Engineer: The target is a universal stress protein from Escherichia, with this sequence: MIYKNIAVAVAGQDDDTILINKARALAEQNDAYLTIIHIDDINEKMGHGIYMPSCEDVIYGIRTHNREHIQKLASDICNKKLKIRIVPGEMPLSLVKVVNEEQCDLLICGHHQSFIHKLLPSCRELINSLSVNILVIPLP

The starting minibinder is: GLREEKERILRRFFEHFEREGARLAARTDDPDAELDFDRFLGEDPEAAELSRRMMELFDLPYSEVKLMGKIMFKKALRNR

Predicted starting complex, target first:
């Protein structure tokens, strides 16, 4: 029984199921609280200086889809120890903030192996910013 | 600069999928038709290139670019 407050960071994508299933298993084995965290960083990624027709519609559609996806994945979990945090912000800073606010002692996050050269700087910054254990799950 | 290139690729991407939605709207009355994004990219080299450029320029995963394309397709399909 090592962990008591487990966080899992999800991106609102199909492979979030892999992350959530592993996080559920660990939370059950440890009788731990589980917080599903999604940082909504679409504004940061799209750039604040780009003005295009339909950008607002696309951003709204993405946000709506991702919220519904996460809520659907969580709806089958009947557990008083489950919390969902969907927070607008930027990676990795906003994730660090939520992990600290929830007093998590493990963070589970995914890593797409096909984008490893783009994710290494983010992983390094996350490791340098957190004092909790991090479990990185490779995703296809 | 980089900002202008991002705007150009974003515009081309949106217009390409909007055009595909408009083409389907001219051929069918089904307002709920779904774009098979993976198949469309396999059949349309420009869609595949624009999608790759979106991922590179905006640091976006494939799944988000796919969702953007599907949103633009559906918007055009339903605005007939």
């Amino acid at each position: 029984m090592i962990y008591k407050n487990i966080a899992v960071a999800v991106a609102g994508q199909d492979d979030d199921t892999i992350l959530i299933n592993k996080a559920r298993a660990l939370a059950e084995q440890n009788d731990a609280y589980l917080t599903i965290i999604h940082i909504d960083d679409i504004n940061e990624k799209m750039g604040h200086g780009i003005y295009m027709p339909s950008c607002e519609d696309v951003i709204y559609g993405i946000r709506t889809h991702n919220r519904e996806h996460i809520q659907k994945l969580a709806s089958d979990i009947c557990n008083k120890k489950l919390k969902i945090r969907i927070v607008p912000g930027e990676m990795p800073l906003s994730l660090v903030k939520v992990v600290n606010e929830e007093q998590c002692d493990l963070l589970i996050c995914g890593h797409h192996q096909s984008f490893i050269h783009k994710l290494l700087p983010s992983c390094r910054e996350l490791i340098n910013s957190l004092s909790v254990n991090i479990l990185v799950i490779p995703l296809p | 600069g980089l900002r202008e290139e991002k705007e150009r690729i974003l515009r081309r991407f949106f217009e390409h999928f909007e055009r595909e939605g408009a083409r389907l709207a001219a051929r069918t009355d089904d307002p709920d038709a779904e774009l098979d994004f993976d198949r469309f990219l396999g059949e349309d080299p420009e869609a595949a290139e624009l999608s790759r450029r979106m991922m590179e320029l905006f640091d976006l995963p494939y799944s988000e670019v796919k969702l953007m394309g599907k949103i633009m397709f559906k918007k055009a399909l339903r605005n007939r």

Analyst: All structures and binding effects here are model predictions, so experiments might show something different.

Engineer: Is Leu67Lys + Ile71Val predicted to bind better than the starting design, our first reference, or worse, or the same?

Analyst: Worse. In the binder's helix 4, Leu67 rests against the target's Ile62 and His65, and lysine trades that for a hydrogen bond to the target's Gly12 backbone. The shorter Val71 keeps target Gly61 but loses Val58. Both substitutions give up nonpolar contact, a likely cost, though their shares can't be separated.

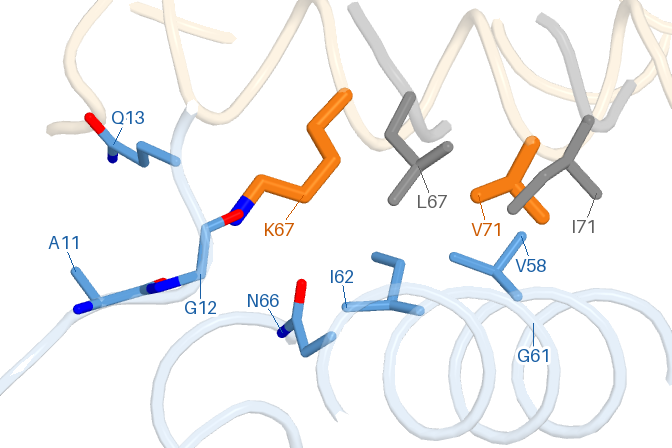
Leu67Lys + Ile71Val near target Gly12, Val58, Gly61 and Ile62, with old side chains gray, new ones orange and target residues blue. Throughout, dashed lines are the polar contacts of just the one model drawn; the text follows the consensus of the predictions, so the two can differ.

Engineer: How is predicted binding affected by Glu64Arg?

Analyst: It isn't, really. Glu64, in helix 4, only grazes the target. Arginine reaches target Ile62, and binder Asp59 gains a salt bridge to target Lys45, while binder Pro61 leaves target Gln13. The changes may offset each other, and the reference stays.

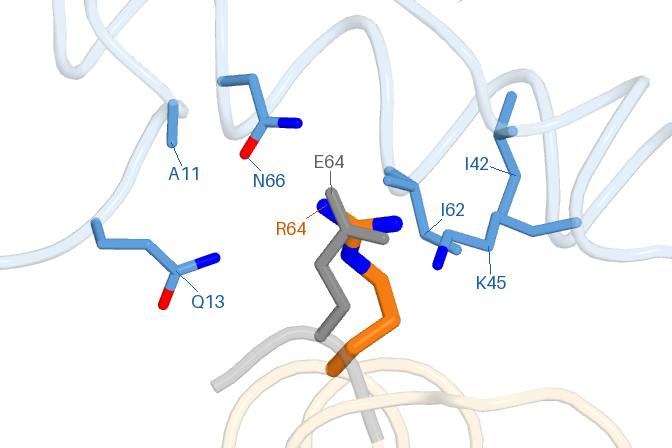
Glu64Arg beside target Gln13, Lys45 and Ile62.

Engineer: Might Phe14Tyr + Phe58Trp be expected to bind more poorly?

Analyst: Yes, far more poorly. Tyr14, in helix 1, keeps phenylalanine's contacts with target Met52, Ser54, Cys55 and Val58. Trp58, in helix 3, keeps target Ile50 but loses Met46, and binder Leu10 and Leu60 lose contacts too. The added hydroxyl or the larger ring may fit badly, but this step can't say which.

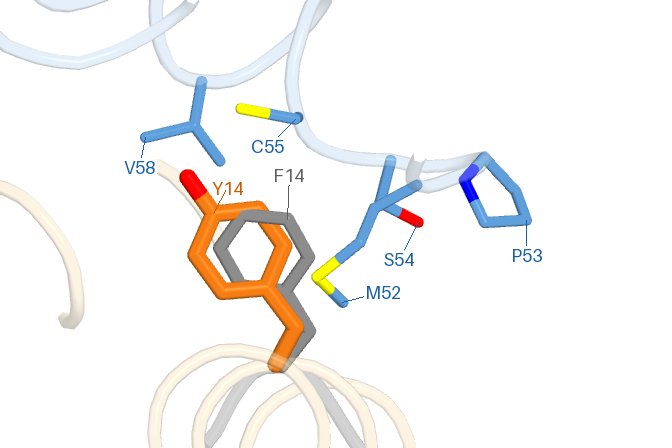
Phe14Tyr with target Met52, Ser54, Cys55 and Val58.

Engineer: Where does Leu60Glu fall against the reference in the predictions?

Analyst: Far below it. Leu60, in the loop before helix 4, lies against target Lys45. Glutamate forms a salt bridge with that lysine, but binder Phe58 loses target Met46 and Pro61 loses target Gln13. Lysine has a long hydrocarbon stem, and covering it seems to matter more here than pairing with its charge.

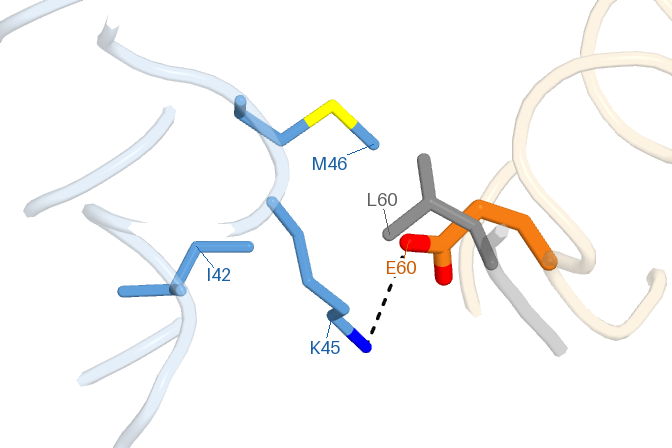
Leu60Glu next to target Ile42, Lys45 and Met46.

Engineer: What does Arg11Leu + Leu67Ala do to predicted binding?

Analyst: It weakens it. Leu11, in helix 1, touches target Met52 just as arginine does. Ala67 keeps target His65 but falls short of Ile62, and binder Lys75 loses its salt bridge to target Asp57. Uncovering Ile62 is a plausible cost, though the substitutions aren't separated.

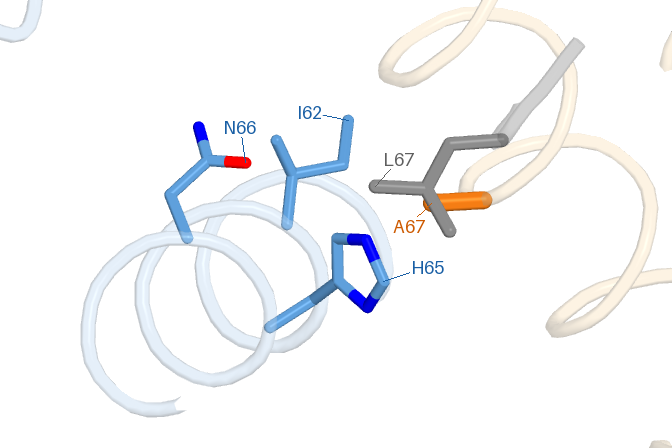
Leu67Ala facing target Ile62, His65 and Asn66.

Engineer: Would you expect poorer binding from Ser63Asp + Glu64Pro?

Analyst: Yes, poorer binding is expected. Ser63, early in helix 4, hydrogen-bonds to target Gln13. Aspartate loses that bond, and neither new residue holds a lasting contact with the target. Proline also restricts the backbone, so either substitution could be responsible.

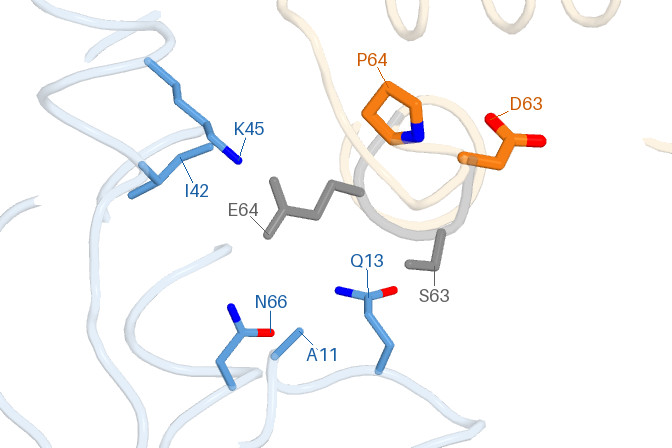
Ser63Asp + Glu64Pro near target Gln13, Ile42 and Lys45.

Engineer: Does Glu56Ala + Leu67Phe come out better, worse or the same?

Analyst: Worse, by prediction. Position 56, in helix 3, goes from no stable contact to brushing target Lys118, which also gains a salt bridge from binder Asp59. Phe67 meets target Ile62 and His65, as leucine does. The contacts don't explain the decline.

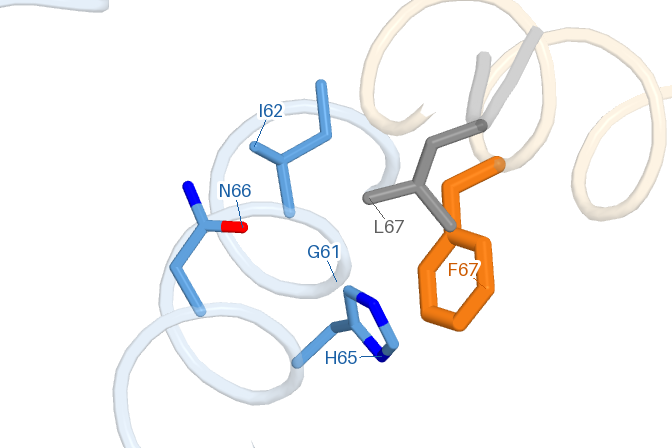
Leu67Phe alongside target Ile62 and His65.

Engineer: How does modelled binding respond to Lys6Ile + Met55Val?

Analyst: Very negatively. Lys6, in helix 1, leans on target Ile50, whereas isoleucine only skims His48. Binder Glu7 loses Ile50 too, and Phe58 loses target Met46. Position 55 has no lasting target contact either way, but valine is a poorer helix former than methionine and might disturb helix 3.

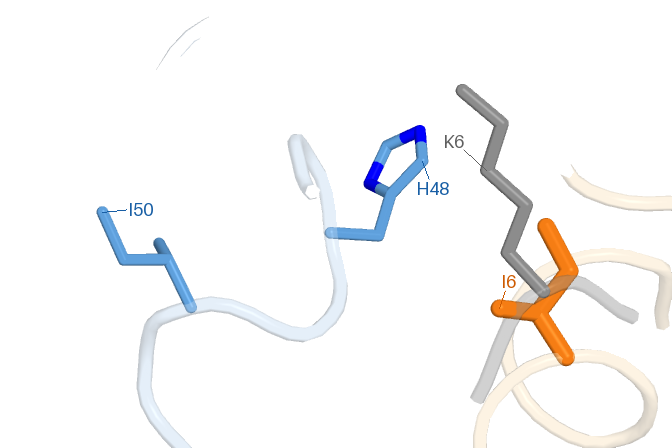
Lys6Ile near target His48 and Ile50.

Engineer: Might Ile71Tyr be predicted to bind less well?

Analyst: Yes, it should bind less well. Tyrosine keeps target Gly61 but loses Val58, and binder Met72 and Lys75 both let go of target Ser54. The smaller Val71 also loses Val58, which suggests that isoleucine's particular shape suits this stretch of target helix.

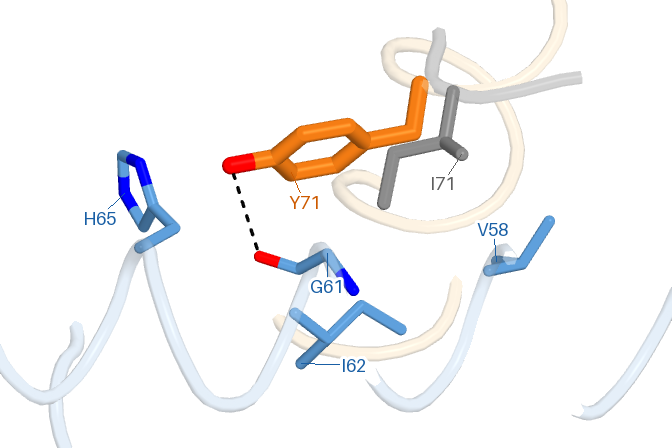
Ile71Tyr opposite target Val58 and Gly61.

Engineer: Is Leu60Phe + Lys75Arg predicted to be better, worse or unchanged?

Analyst: Better, and it becomes the reference. Phe60 keeps target Lys45 and adds Met46. Arg75, in helix 4, retains the salt bridge to target Asp57, hydrogen-bonds to the Ser54 backbone and lies against both residues. These broader contacts apparently outweigh those lost by binder Met68 and Met72, though neither substitution can take sole credit.

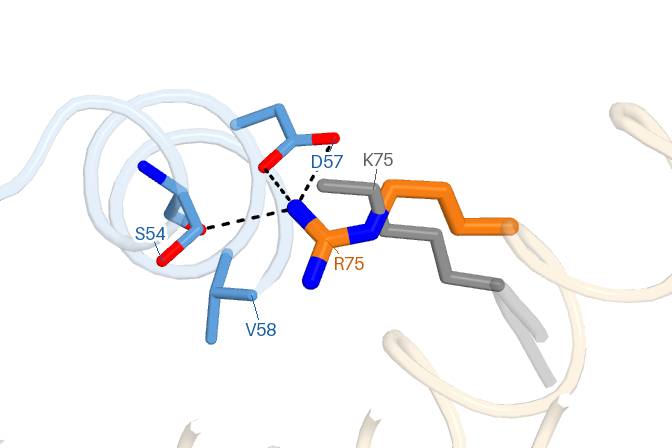
Lys75Arg with target Ser54, Asp57 and Val58.

Engineer: How is predicted binding affected by Phe60Trp?

Analyst: Negatively. Tryptophan keeps target Met46 but loses Lys45, and binder Met68 exchanges target Ile62 for Met46. Binder Pro61 picks up target Phe115, evidently without making up the difference. The larger ring seems less able to sit against Lys45 and Met46 together.

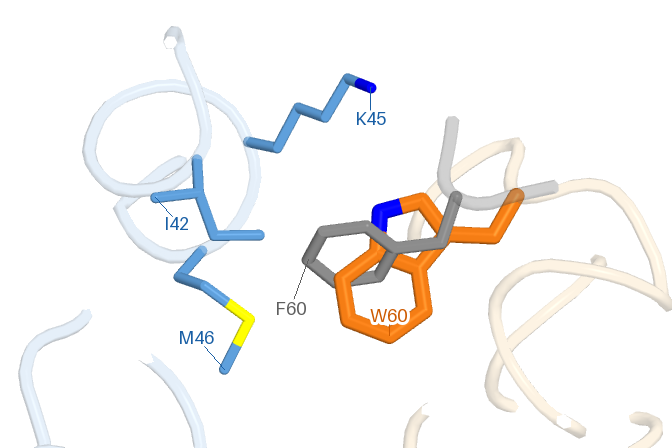
Phe60Trp beside target Ile42, Lys45 and Met46.

Engineer: Should we expect Arg3Lys + Phe60Gly to bind more poorly?

Analyst: Yes, that is the prediction. Arg3, in helix 1, only brushes target His48 and Gly49 in this reference, and lysine makes no lasting contact. Glycine removes the ring covering target Lys45 and Met46 and loosens the loop. That looks like the larger cost, although it isn't isolated.

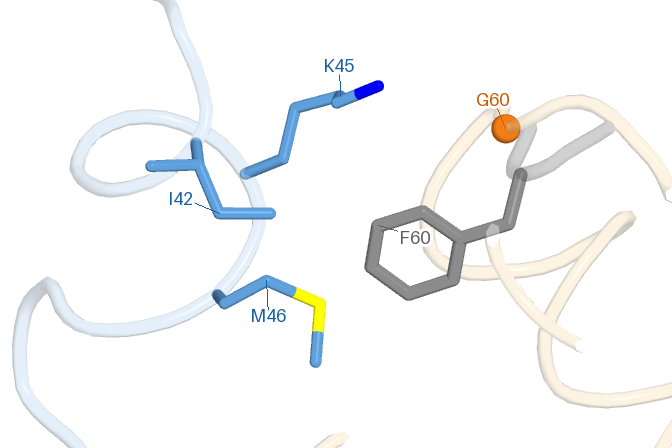
Phe60Gly near target Ile42, Lys45 and Met46.

Engineer: Is Glu64Arg on the present reference better, worse or the same?

Analyst: Better in the predictions, so it is carried forward. Here Glu64 has a salt bridge with target Lys45. Arginine instead pairs with target Asp41 and rests against Ile42, offering both charge and nonpolar contact. The same substitution makes little difference before Leu60Phe + Lys75Arg, so its value appears to depend on its surroundings.

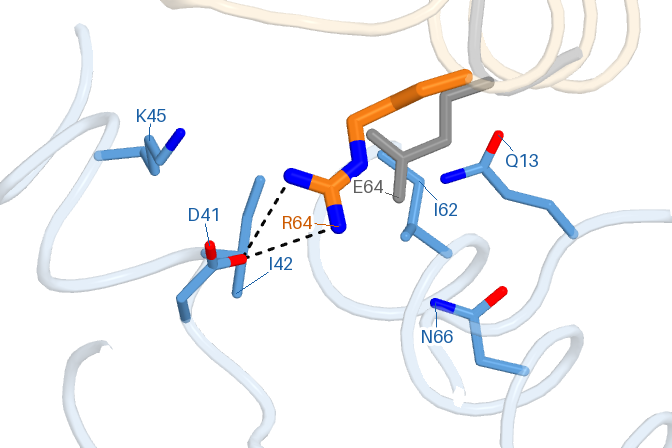
Glu64Arg among target Asp41, Ile42 and Lys45.

Engineer: What is the expected effect of Phe60Ile + Leu67Phe on binding?

Analyst: A negative one. Phe60 now spans target Ile42, Lys45 and Met46, and isoleucine holds none of them. Binder Asp59 also loses its backbone hydrogen bond to Lys45. Phe67 keeps target Ile62 and His65. The contacts point to position 60, but Leu67Phe appears in an earlier setback and may contribute.

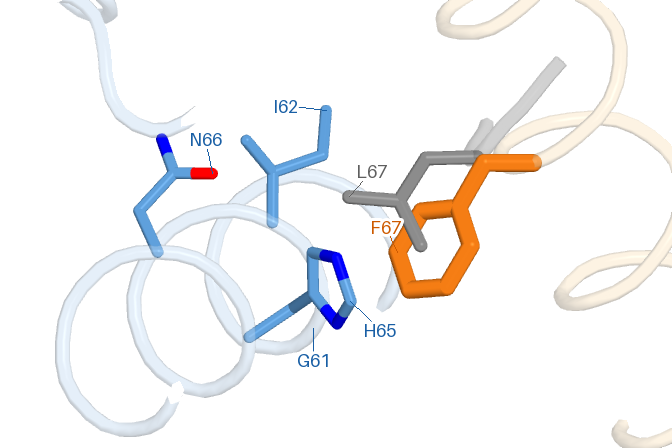
Leu67Phe against target Ile62 and His65.

Engineer: Might Glu15Ala + Phe58Trp be expected to weaken binding?

Analyst: Yes, weaker binding is expected. Alanine removes the contact between Glu15, in helix 1, and target Met52. Trp58 reaches target Lys45 and Ile50, more than the glancing Phe58 does, but binder Leu10 loses target Gly49 and Phe14 loses Ile50. Binder Arg64 also ends up near the like-charged Lys45. The bigger ring may displace its neighbors.

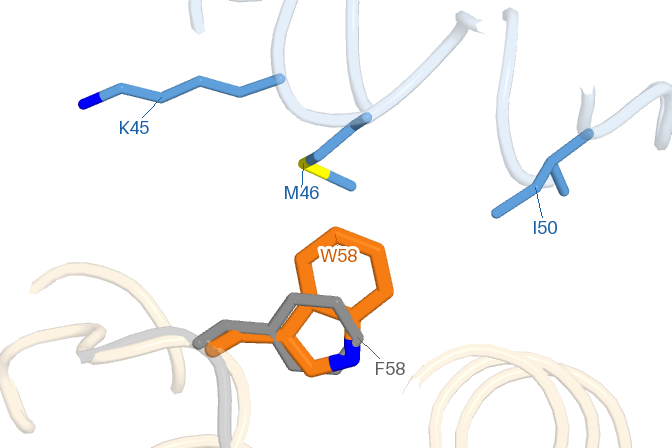
Phe58Trp near target Lys45, Met46 and Ile50, with the old binder laid onto the new pose.

Engineer: Is Leu10Lys + Arg11Phe predicted to bind better, worse or the same?

Analyst: Better, making it the new reference. In helix 1, Leu10 touches target Met46, Gly49 and Ile50. Lysine lies along Met46 and Met52 and hydrogen-bonds to the backbones of Met46 and His48, so its stem and its amine both find partners. Binder Phe58 gains a backbone hydrogen bond to target Lys45. Position 11 is marginal before and after, so Lys10 is the likelier contributor, though that is an inference.

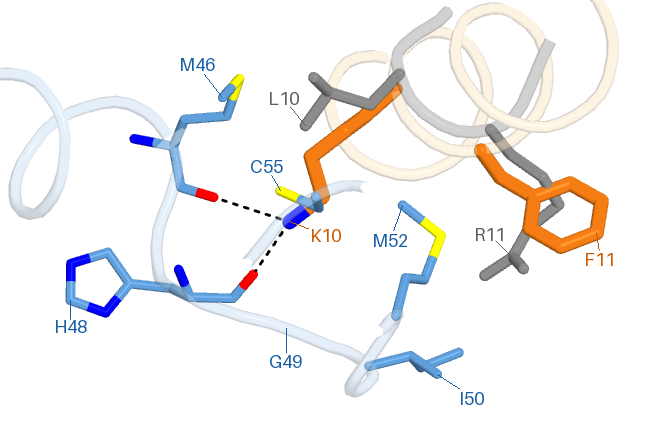
Leu10Lys + Arg11Phe by target Met46, His48, Ile50 and Met52.

Engineer: How does Asp59Gly + Arg64Lys affect predicted binding?

Analyst: Negatively. Asp59, in the loop, holds target Lys45 by a salt bridge and a backbone hydrogen bond, and glycine keeps neither. Lys64 preserves arginine's charge but loses target Asp41 and Ile42. Binder Phe58 loses its hydrogen bond as well. Either substitution could plausibly loosen this region.

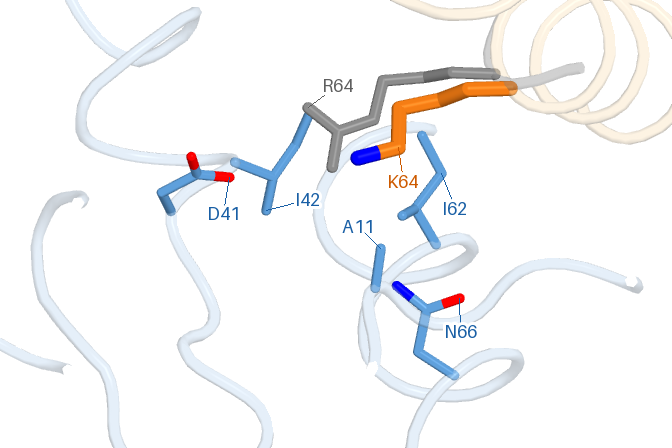
Arg64Lys near target Asp41, Ile42 and Ile62.

Engineer: Might Leu67Tyr be expected to bind more poorly?

Analyst: Yes, poorer binding is predicted. Tyrosine still meets target Ile62 and His65, but binder Ile71 loses Ile62 and Phe58 loses its hydrogen bond to target Lys45. The ring may shift its neighbors while adding no new partner, so Leu67 stays.

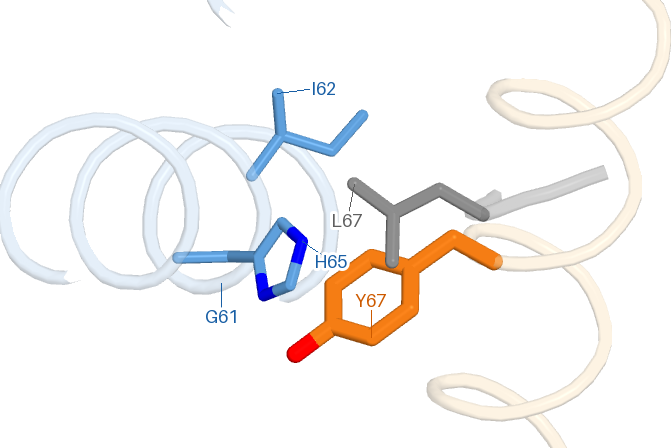
Leu67Tyr facing target Gly61, Ile62 and His65.

Engineer: Which design is best overall?

Analyst: The one carrying Leu10Lys + Arg11Phe + Leu60Phe + Glu64Arg + Lys75Arg. It is predicted to bind far better than the start, with a confidently modelled interface. Its sequence is: GLREEKERIKFRFFEHFEREGARLAARTDDPDAELDFDRFLGEDPEAAELSRRMMELFDFPYSRVKLMGKIMFKRALRNR

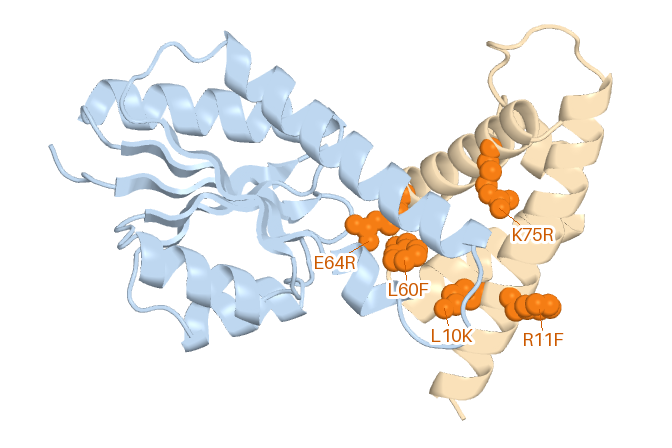
The whole final complex, with the target pale blue, the binder pale orange and side chains that differ from the start as orange spheres.

Engineer: What does this target want from a binder?

Analyst: The predictions favor well-fitted nonpolar side chains over the target's Met46, Met52, Val58 and Ile62. Binder Phe14, Phe58, Leu67, Met68, Ile71 and Met72 supply that surface, and phenylalanine at 60 covers target Ile42, Lys45 and Met46.

Around them, the predictions favor long, positive side chains that make polar bonds while lying against the target: binder Lys10 at the Met46 and His48 backbone, Arg64 at Asp41 and Arg75 at Asp57. Binder Asp59 holds target Lys45, and Ser63 bonds to target Gln13.

They disfavor glutamate or tryptophan at binder position 60 and tyrosine at 67 or 71, each tested alone. On the weaker evidence of paired substitutions, they also disfavor tryptophan at 58, glycine at 59 or 60, isoleucine at 60, lysine at 64 and the other replacements tried for Leu67 and Ile71. Extra bulk or a new salt bridge does not by itself improve predicted binding, especially when neighboring contacts are lost.